User: Which surface of the target, a cupin from Cyanophyceae, does this nanobody cover?

Target: MFNNSNNPQASILYRHGDVLIRHIASLPVGAQKRLGATLAHGEITGHSHRIQQSHAVQLWVHGSDLFLEVKEPNATLVHEEHRAIELPQGLYHVWRQREYRPDAYVEVVD

Starting binder: QVQLVESGGGLVQPGRSLRLSCAASGYTVRYMLLAWYRQAPGKQRELVASILLDGDTYYADSVKGRFTISRDNGKNTVYLQMNSLKPEDTAVYYCNVRNSGYWGQGTQVTVSS

Computed backbone of the complex, before any changes:
């Protein structure tokens, strides 16, 4: 295999507030589609981490795990309180960081 | 752990067709987002086509209408049917699991008179 270590998208970890997103090669067998494009929702604030172009993605669930398929060449992750992140076409694992840190925002665990 | 093996490349005249195959092992292609890339000498590697989990497809503008990506879950294989080949399609073609380091070794396609 020619130079796998230079595929930067395979090693990228995205952080959007308390939402963490990483590239993955495959969904687990038996993953099921979930409607919508909201990755995480703050029930108290009404704010959410969501894909701006809802038609550009498909969410998948397996057990307690959430996965994101970006179907278009690019999708934009947005939140009222965080800068936008651009996600290229691919598969992602999405989860929440539970730990509060002095240089981080408040975390929400689903 | 996932391995990809491309085949089907060769030397062909303009206007002819080739079908490339990407045989996968180690995991089912049904749950992977697979793509074909190509790299011509002196150029950057470019995405040619991808096939989504539901079977929907994406194509680069330069190949739309001429190339077709498809998946056979039973053979655990992804194909690229290349019709109406042009000299500018000359490249090494690679199969890749999107967002991963899993690449095949490549297969050479040469289109010349």
């Amino acid at each position: 295999m020619f130079n796998n270590s230079n595929n930067p998208q395979a090693s990228i970890l995205y952080r959007h507030g308390d939402v963490l997103i990483r590239h993955i090669a495959s969904l687990p067998v038996g993953a099921q589609k979930r409607l919508g494009a909201t990755l995480a929702h703050g029930e108290i604030t009404g704010h959410s981490h969501r894909i701006q172009q809802s038609h550009a993605v498909q969410l998948w669930v397996h057990g307690s795990d959430l996965f994101l398929e970006v179907k278009e060449p690019n999708a934009t992750l947005v939140h009222e309180e965080h800068r936008a992140i651009e996600l290229p076409q691919g598969l992602y694992h999405v989860w929440r960081q539970r730990e509060y840190r002095p240089d981080a925002y408040v975390e929400v665990v689903d | 752990q996932v391995q990809l093996v491309e085949s089907g490349g060769g030397l062909v005249q303009p206007g002819r067709s080739l079908r490339l195959s990407c045989a996968a092992s180690g995991y089912t292609v049904r749950y992977m987002l697979l793509a074909w890339y190509r790299q011509a000498p002196g150029k950057q590697r470019e995405l040619v086509a991808s096939i989504l989990l539901d079977g929907d497809t994406y194509y680069a503008d330069s190949v739309k209408g001429r190339f077709t990506i498809s998946r056979d879950n039973g053979k655990n294989t992804v194909y690229l049917q290349m019709n109406s080949l042009k000299p500018e399609d000359t490249a090494v073609y690679y199969c890749n699991v999107r967002n991963s380091g899993y690449w095949g070794q490549g297969t050479q396609v040469t289109v010349s008179s």

Expert: Numbering each chain sequentially, CDR1 covers target S26 to V29 plus G90 and L91. CDR2 reaches W60, E69, K71 and Q89, while CDR3 lies near H23 and A25. All structures and outcomes here are computed predictions, not assay results. Each trial starts from the best binder so far, the parent.

User: Is binding lost with R to L at position 98 and N to E at 99?

Expert: Yes, predicted binding declines sharply. These CDR3 swaps remove hydrogen bonds from binder R98 to target Q89's backbone and from binder N99 to target H23. Neither replacement makes much contact, and either could be responsible.

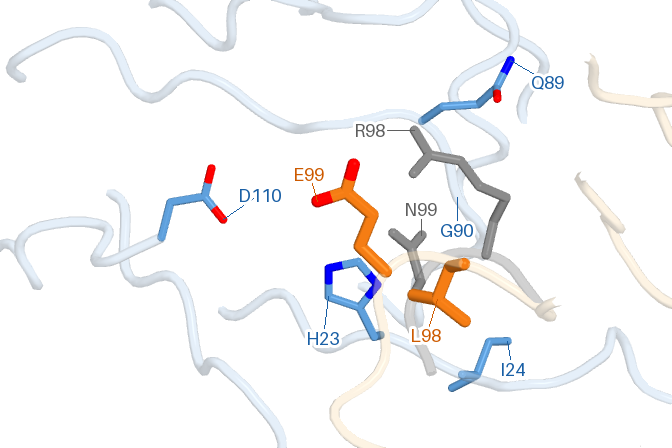
R to L at 98 and N to E at 99 near target H23 and Q89, with old side chains gray, new ones orange and target residues blue. Each close-up shows one of several predicted models, with close polar atoms joined by dashes; the text counts only contacts that most of the models share.

User: With L to T at position 33, does the binder hold on as well?

Expert: No, it is predicted to hold less well. In CDR1, leucine packs against target G90 and L91. The smaller, polar threonine only grazes target Q89 and L91, suggesting this spot prefers nonpolar contact.

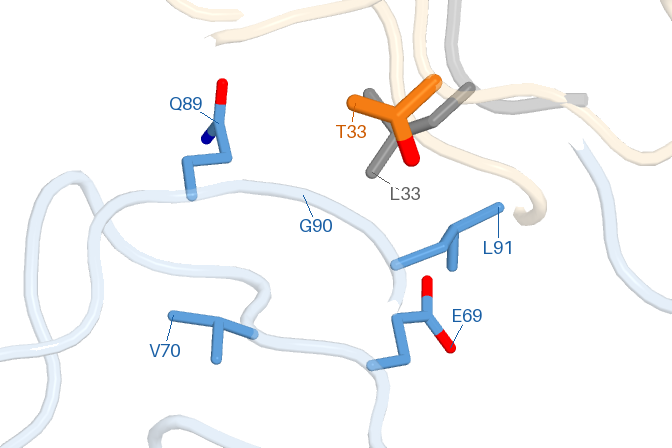
L to T at 33 near target G90 and L91.

User: Does G to E at position 101 improve or spoil binding?

Expert: Neither, by prediction, so the parent stays. Both residues merely brush the target's N-terminal stretch from CDR3.

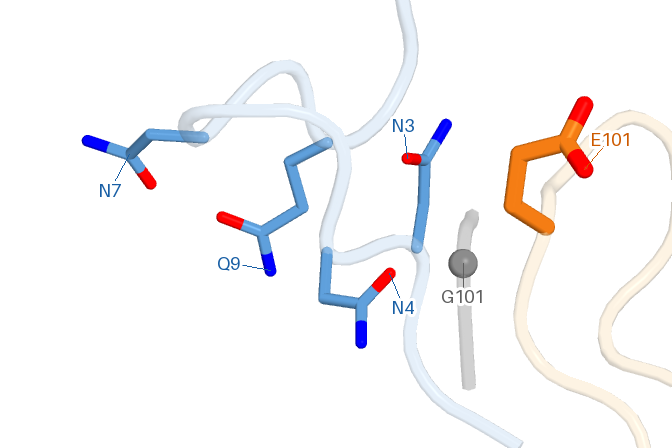
G to E at 101 near target N3 and Q9.

User: Is binding lost with L to W at position 33 and Y to V at 58?

Expert: Yes, modelled binding declines. Tryptophan still covers target G90 and L91, but valine loses CDR2's contact with target P73, and binder S50 loses its hydrogen bond to target Q89. The swaps' effects cannot be separated.

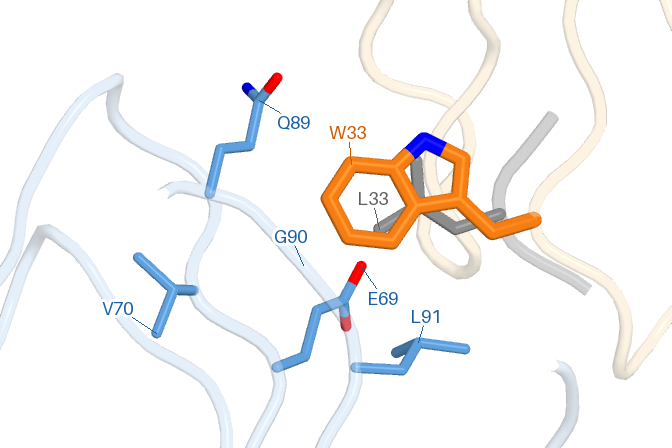
L to W at 33 near target Q89, G90 and L91.

User: Does it hold as well with L to E at position 53 and D to P at 54?

Expert: No, far less well in the model, with no reliable placement. In the parent's CDR2, L53 packs against target L27, W60 and E69, and D54 forms a salt bridge with target K71. Glutamate might repel target E69, while proline removes a useful charge.

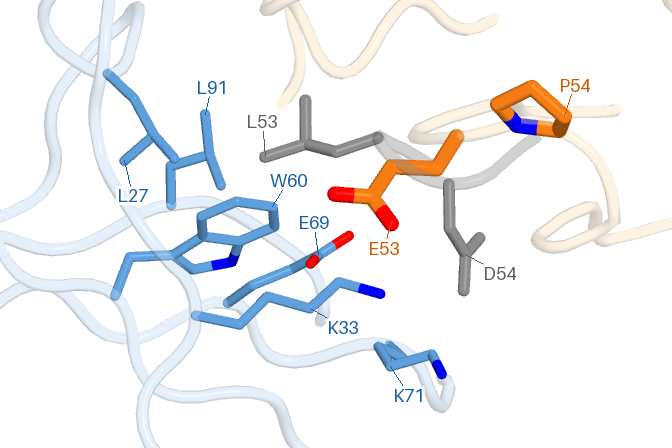
L to E at 53 and D to P at 54, overlaid on the parent's pose near target E69 and K71.

User: Does M to Y at position 32 help or spoil binding?

Expert: It is predicted to spoil it badly, leaving the binding position uncertain. This CDR1 methionine rests against target S26, where a rigid ring may not fit.

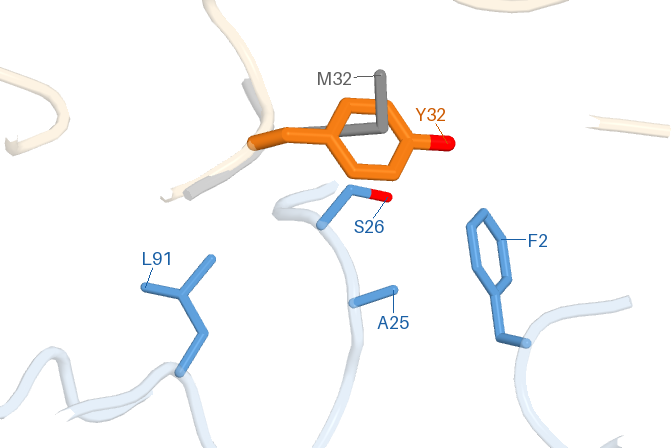
M to Y at 32 near target A25 and S26.

User: Is binding lost with Y to I at position 27 and Y to W at 31?

Expert: No, predicted binding is preserved, and the parent stays. Isoleucine gives up CDR1 hydrogen bonds to the backbone of target L27 and V29. Tryptophan keeps position 31's backbone bond to target L27 and adds packing on target G30, possibly compensating.

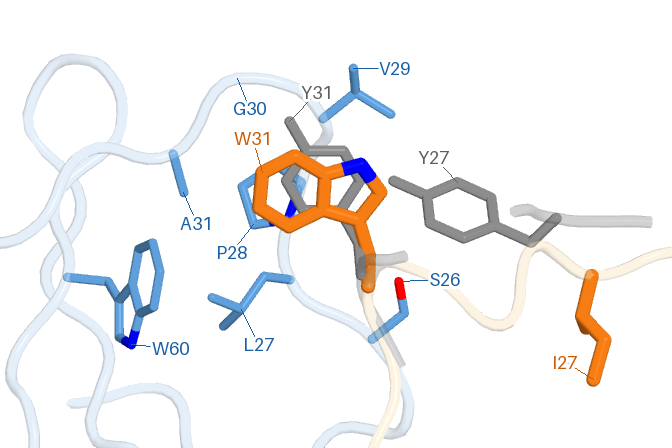
Y to I at 27 and Y to W at 31 near target L27, V29 and G30.

User: Does it hold as well with N to F at position 99?

Expert: Yes, and even better by prediction, making this the new parent. The pose shifts as a hydrogen bond to target H23 gives way to packing on target Q89 and G90. Glycine's lack of a side chain plausibly lets the ring lie close.

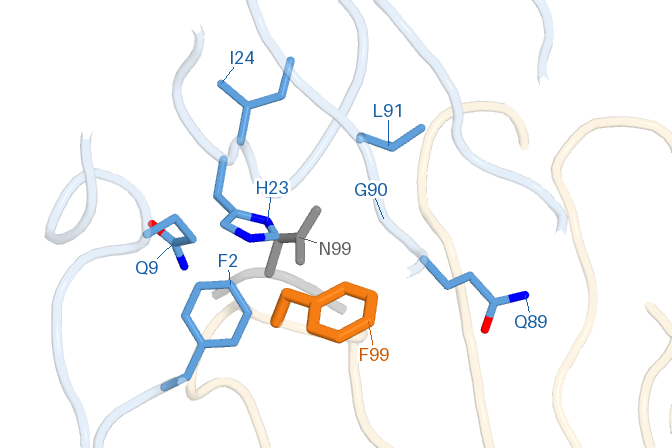
N to F at 99 near target H23, Q89 and G90.

User: Do S to T at position 100 and Y to R at 102 improve or spoil binding?

Expert: They spoil it in the model. Old and new residues hardly reach the target, so local contacts explain little. The pose moves, however, and binder Y27 loses its hydrogen bonds to the target backbone.

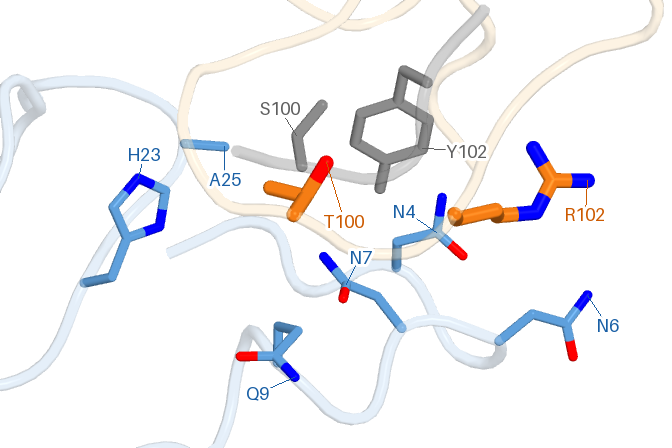
S to T at 100 and Y to R at 102 near target N6 and N7.

User: Is binding lost with Y to K at position 31 and L to Q at 33?

Expert: Yes, predicted binding falls steeply, and no dependable pose emerges. Polar side chains replace those packing on target L27 and V29 and on G90 and L91, respectively. This trial alone cannot say which matters.

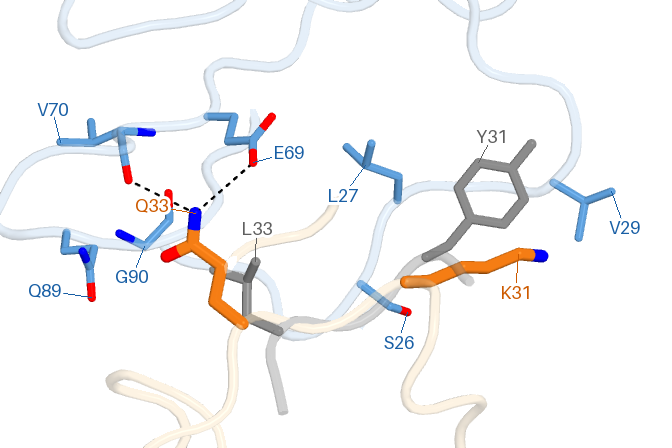
Y to K at 31 and L to Q at 33 near target L27 and G90.

User: Does it hold as well with L to F at position 52 and L to T at 53?

Expert: Yes, it is expected to hold better, and both swaps enter the parent. Phenylalanine extends packing from target K71 to E69 and Q89. Threonine trades target W60 for L91, keeps the backbone bond to target E69 and adds a side-chain bond, as a hydroxyl suits a carboxylate. Either swap may drive the gain.

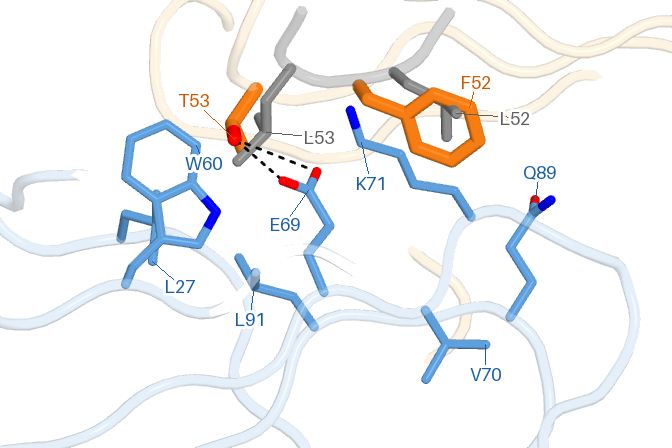
L to F at 52 and L to T at 53 near target E69, K71 and Q89.

User: Does Y to F at position 31 improve or spoil binding?

Expert: The prediction suggests neither, so tyrosine stays. Both rings pack on target V29, and the backbone bond to target L27 persists. The hydroxyl seems dispensable.

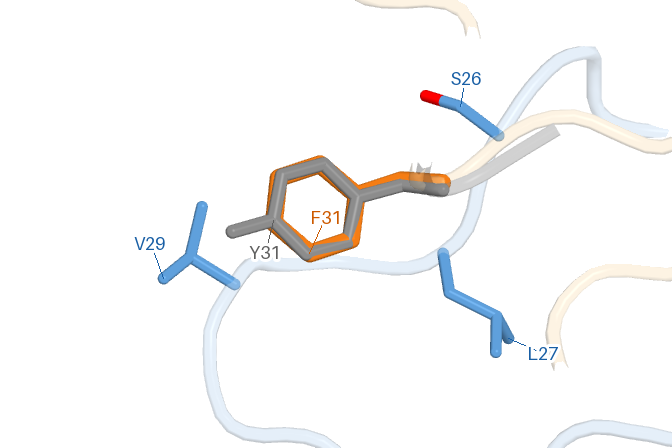
Y to F at 31 near target L27 and V29.

User: Is binding lost with S to N at position 50 and S to M at 100?

Expert: Yes, computed binding declines greatly. Asparagine keeps CDR2's hydrogen bond to target Q89. Methionine takes over target A25 from binder F99, and binder R98 loses its backbone bond to target H23. CDR3 may be crowded, though these contacts hardly explain so large a drop.

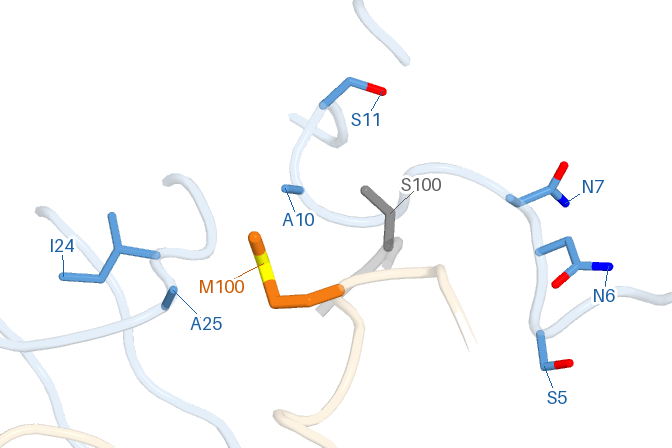
S to M at 100 near target N7 and A25.

User: Does it hold as well with F to G at position 52 and D to T at 54?

Expert: No, the predicted hold is far weaker, with no trustworthy pose. Glycine removes the ring lying on target E69, K71 and Q89, and threonine cannot replace aspartate's salt bridges to target K33 and K71. Both losses may matter.

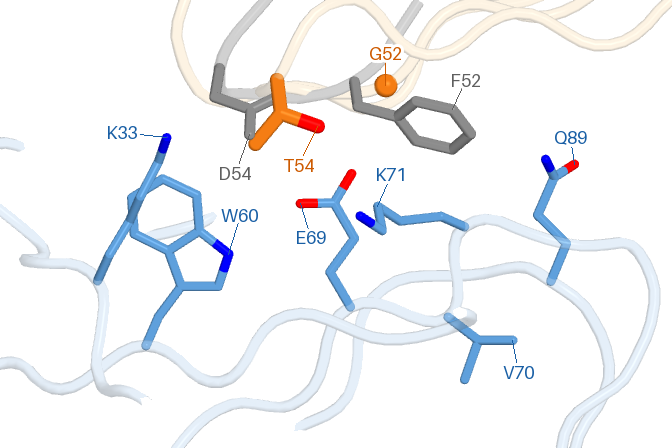
F to G at 52 and D to T at 54 near target K33, E69 and K71.

User: Do V to I at position 29 and L to V at 33 improve or spoil binding?

Expert: They improve predicted binding and are carried forward. Binder position 29 makes no lasting contact either way. Position 33 keeps touching target E69 but moves from G90 to L91, and the shifted pose brings binder D56 against target K71. A compact nonpolar residue may seat better, though neither swap is tested alone.

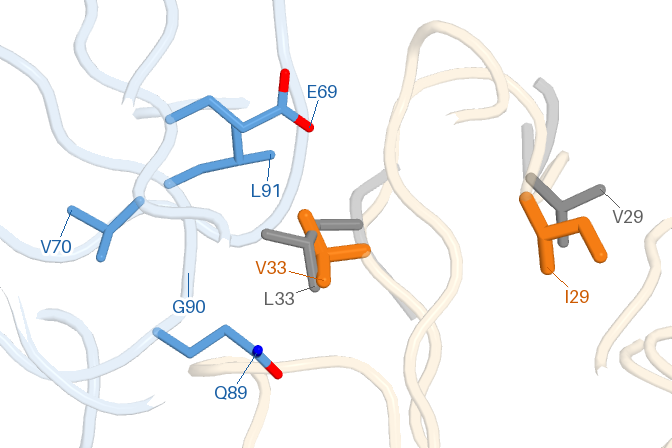
V to I at 29 and L to V at 33, with target E69 and L91 nearby.

User: Is binding lost with V to Q at position 33?

Expert: Yes, modelled binding drops sharply. Glutamine adds hydrogen bonds to target E69 and the backbone of V70 and G90, but binder F99 loses contact with target L91 and Y92. The new bonds apparently cannot repay the lost packing and the cost of burying a polar group.

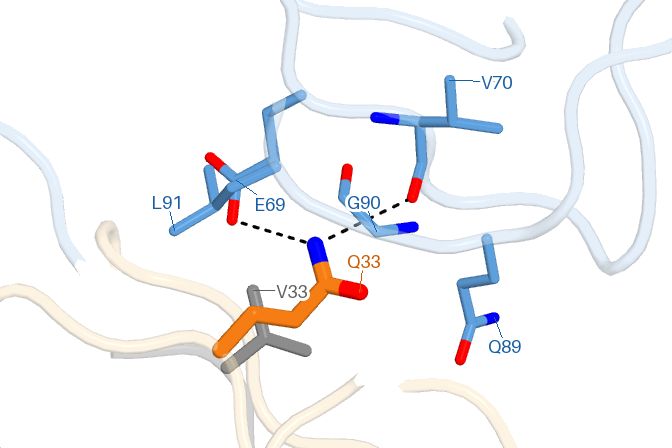
V to Q at 33 near target E69, V70 and G90.

User: Does it hold as well with Y to K at position 31?

Expert: Yes, about as well by prediction, so the parent stays. Lysine loses target V29 but keeps the packing and backbone bond with target L27. This points to glutamine at 33 as the likelier problem in their earlier pairing.

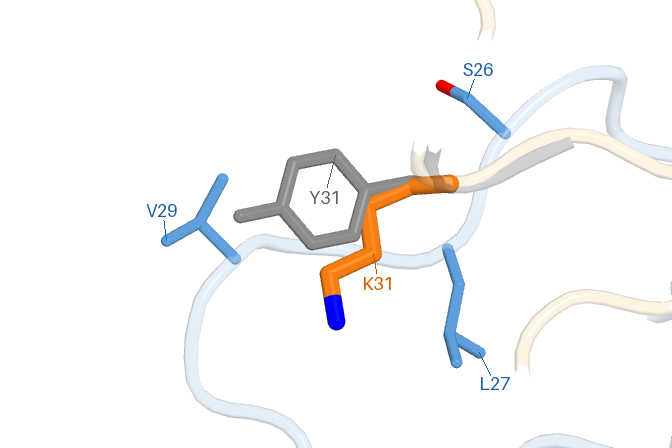
Y to K at 31 near target L27 and V29.

User: Which design is best overall?

Expert: The parent carrying I29, V33, F52, T53 and F99. It has a confidently modelled interface and is predicted to bind far better than the start.

Final binder: QVQLVESGGGLVQPGRSLRLSCAASGYTIRYMVLAWYRQAPGKQRELVASIFTDGDTYYADSVKGRFTISRDNGKNTVYLQMNSLKPEDTAVYYCNVRFSGYWGQGTQVTVSS

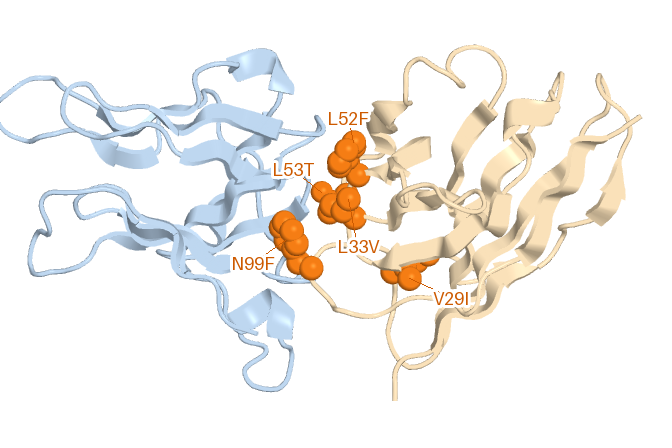
The final complex, with target pale blue, binder pale orange and changed side chains as orange spheres.

User: What does this target want from a binder?

Expert: The predictions favor an aromatic ring at binder position 99, covering target H23 and P88 through Y92, and a compact nonpolar residue at 33 against target L91. In CDR2, they favor a ring at 52, a hydroxyl at 53 for target E69, and an acid at 54 for target K33 and K71, although that evidence comes from paired swaps. Binder S50 and R98 supply hydrogen bonds to target Q89. Position 31 bonds through its backbone and tolerates varied side chains.

The predictions argue against polar residues at binder position 33, tyrosine at 32, and paired swaps that strip CDR2's packing and salt bridges or CDR3's hydrogen bonds without new contacts in return.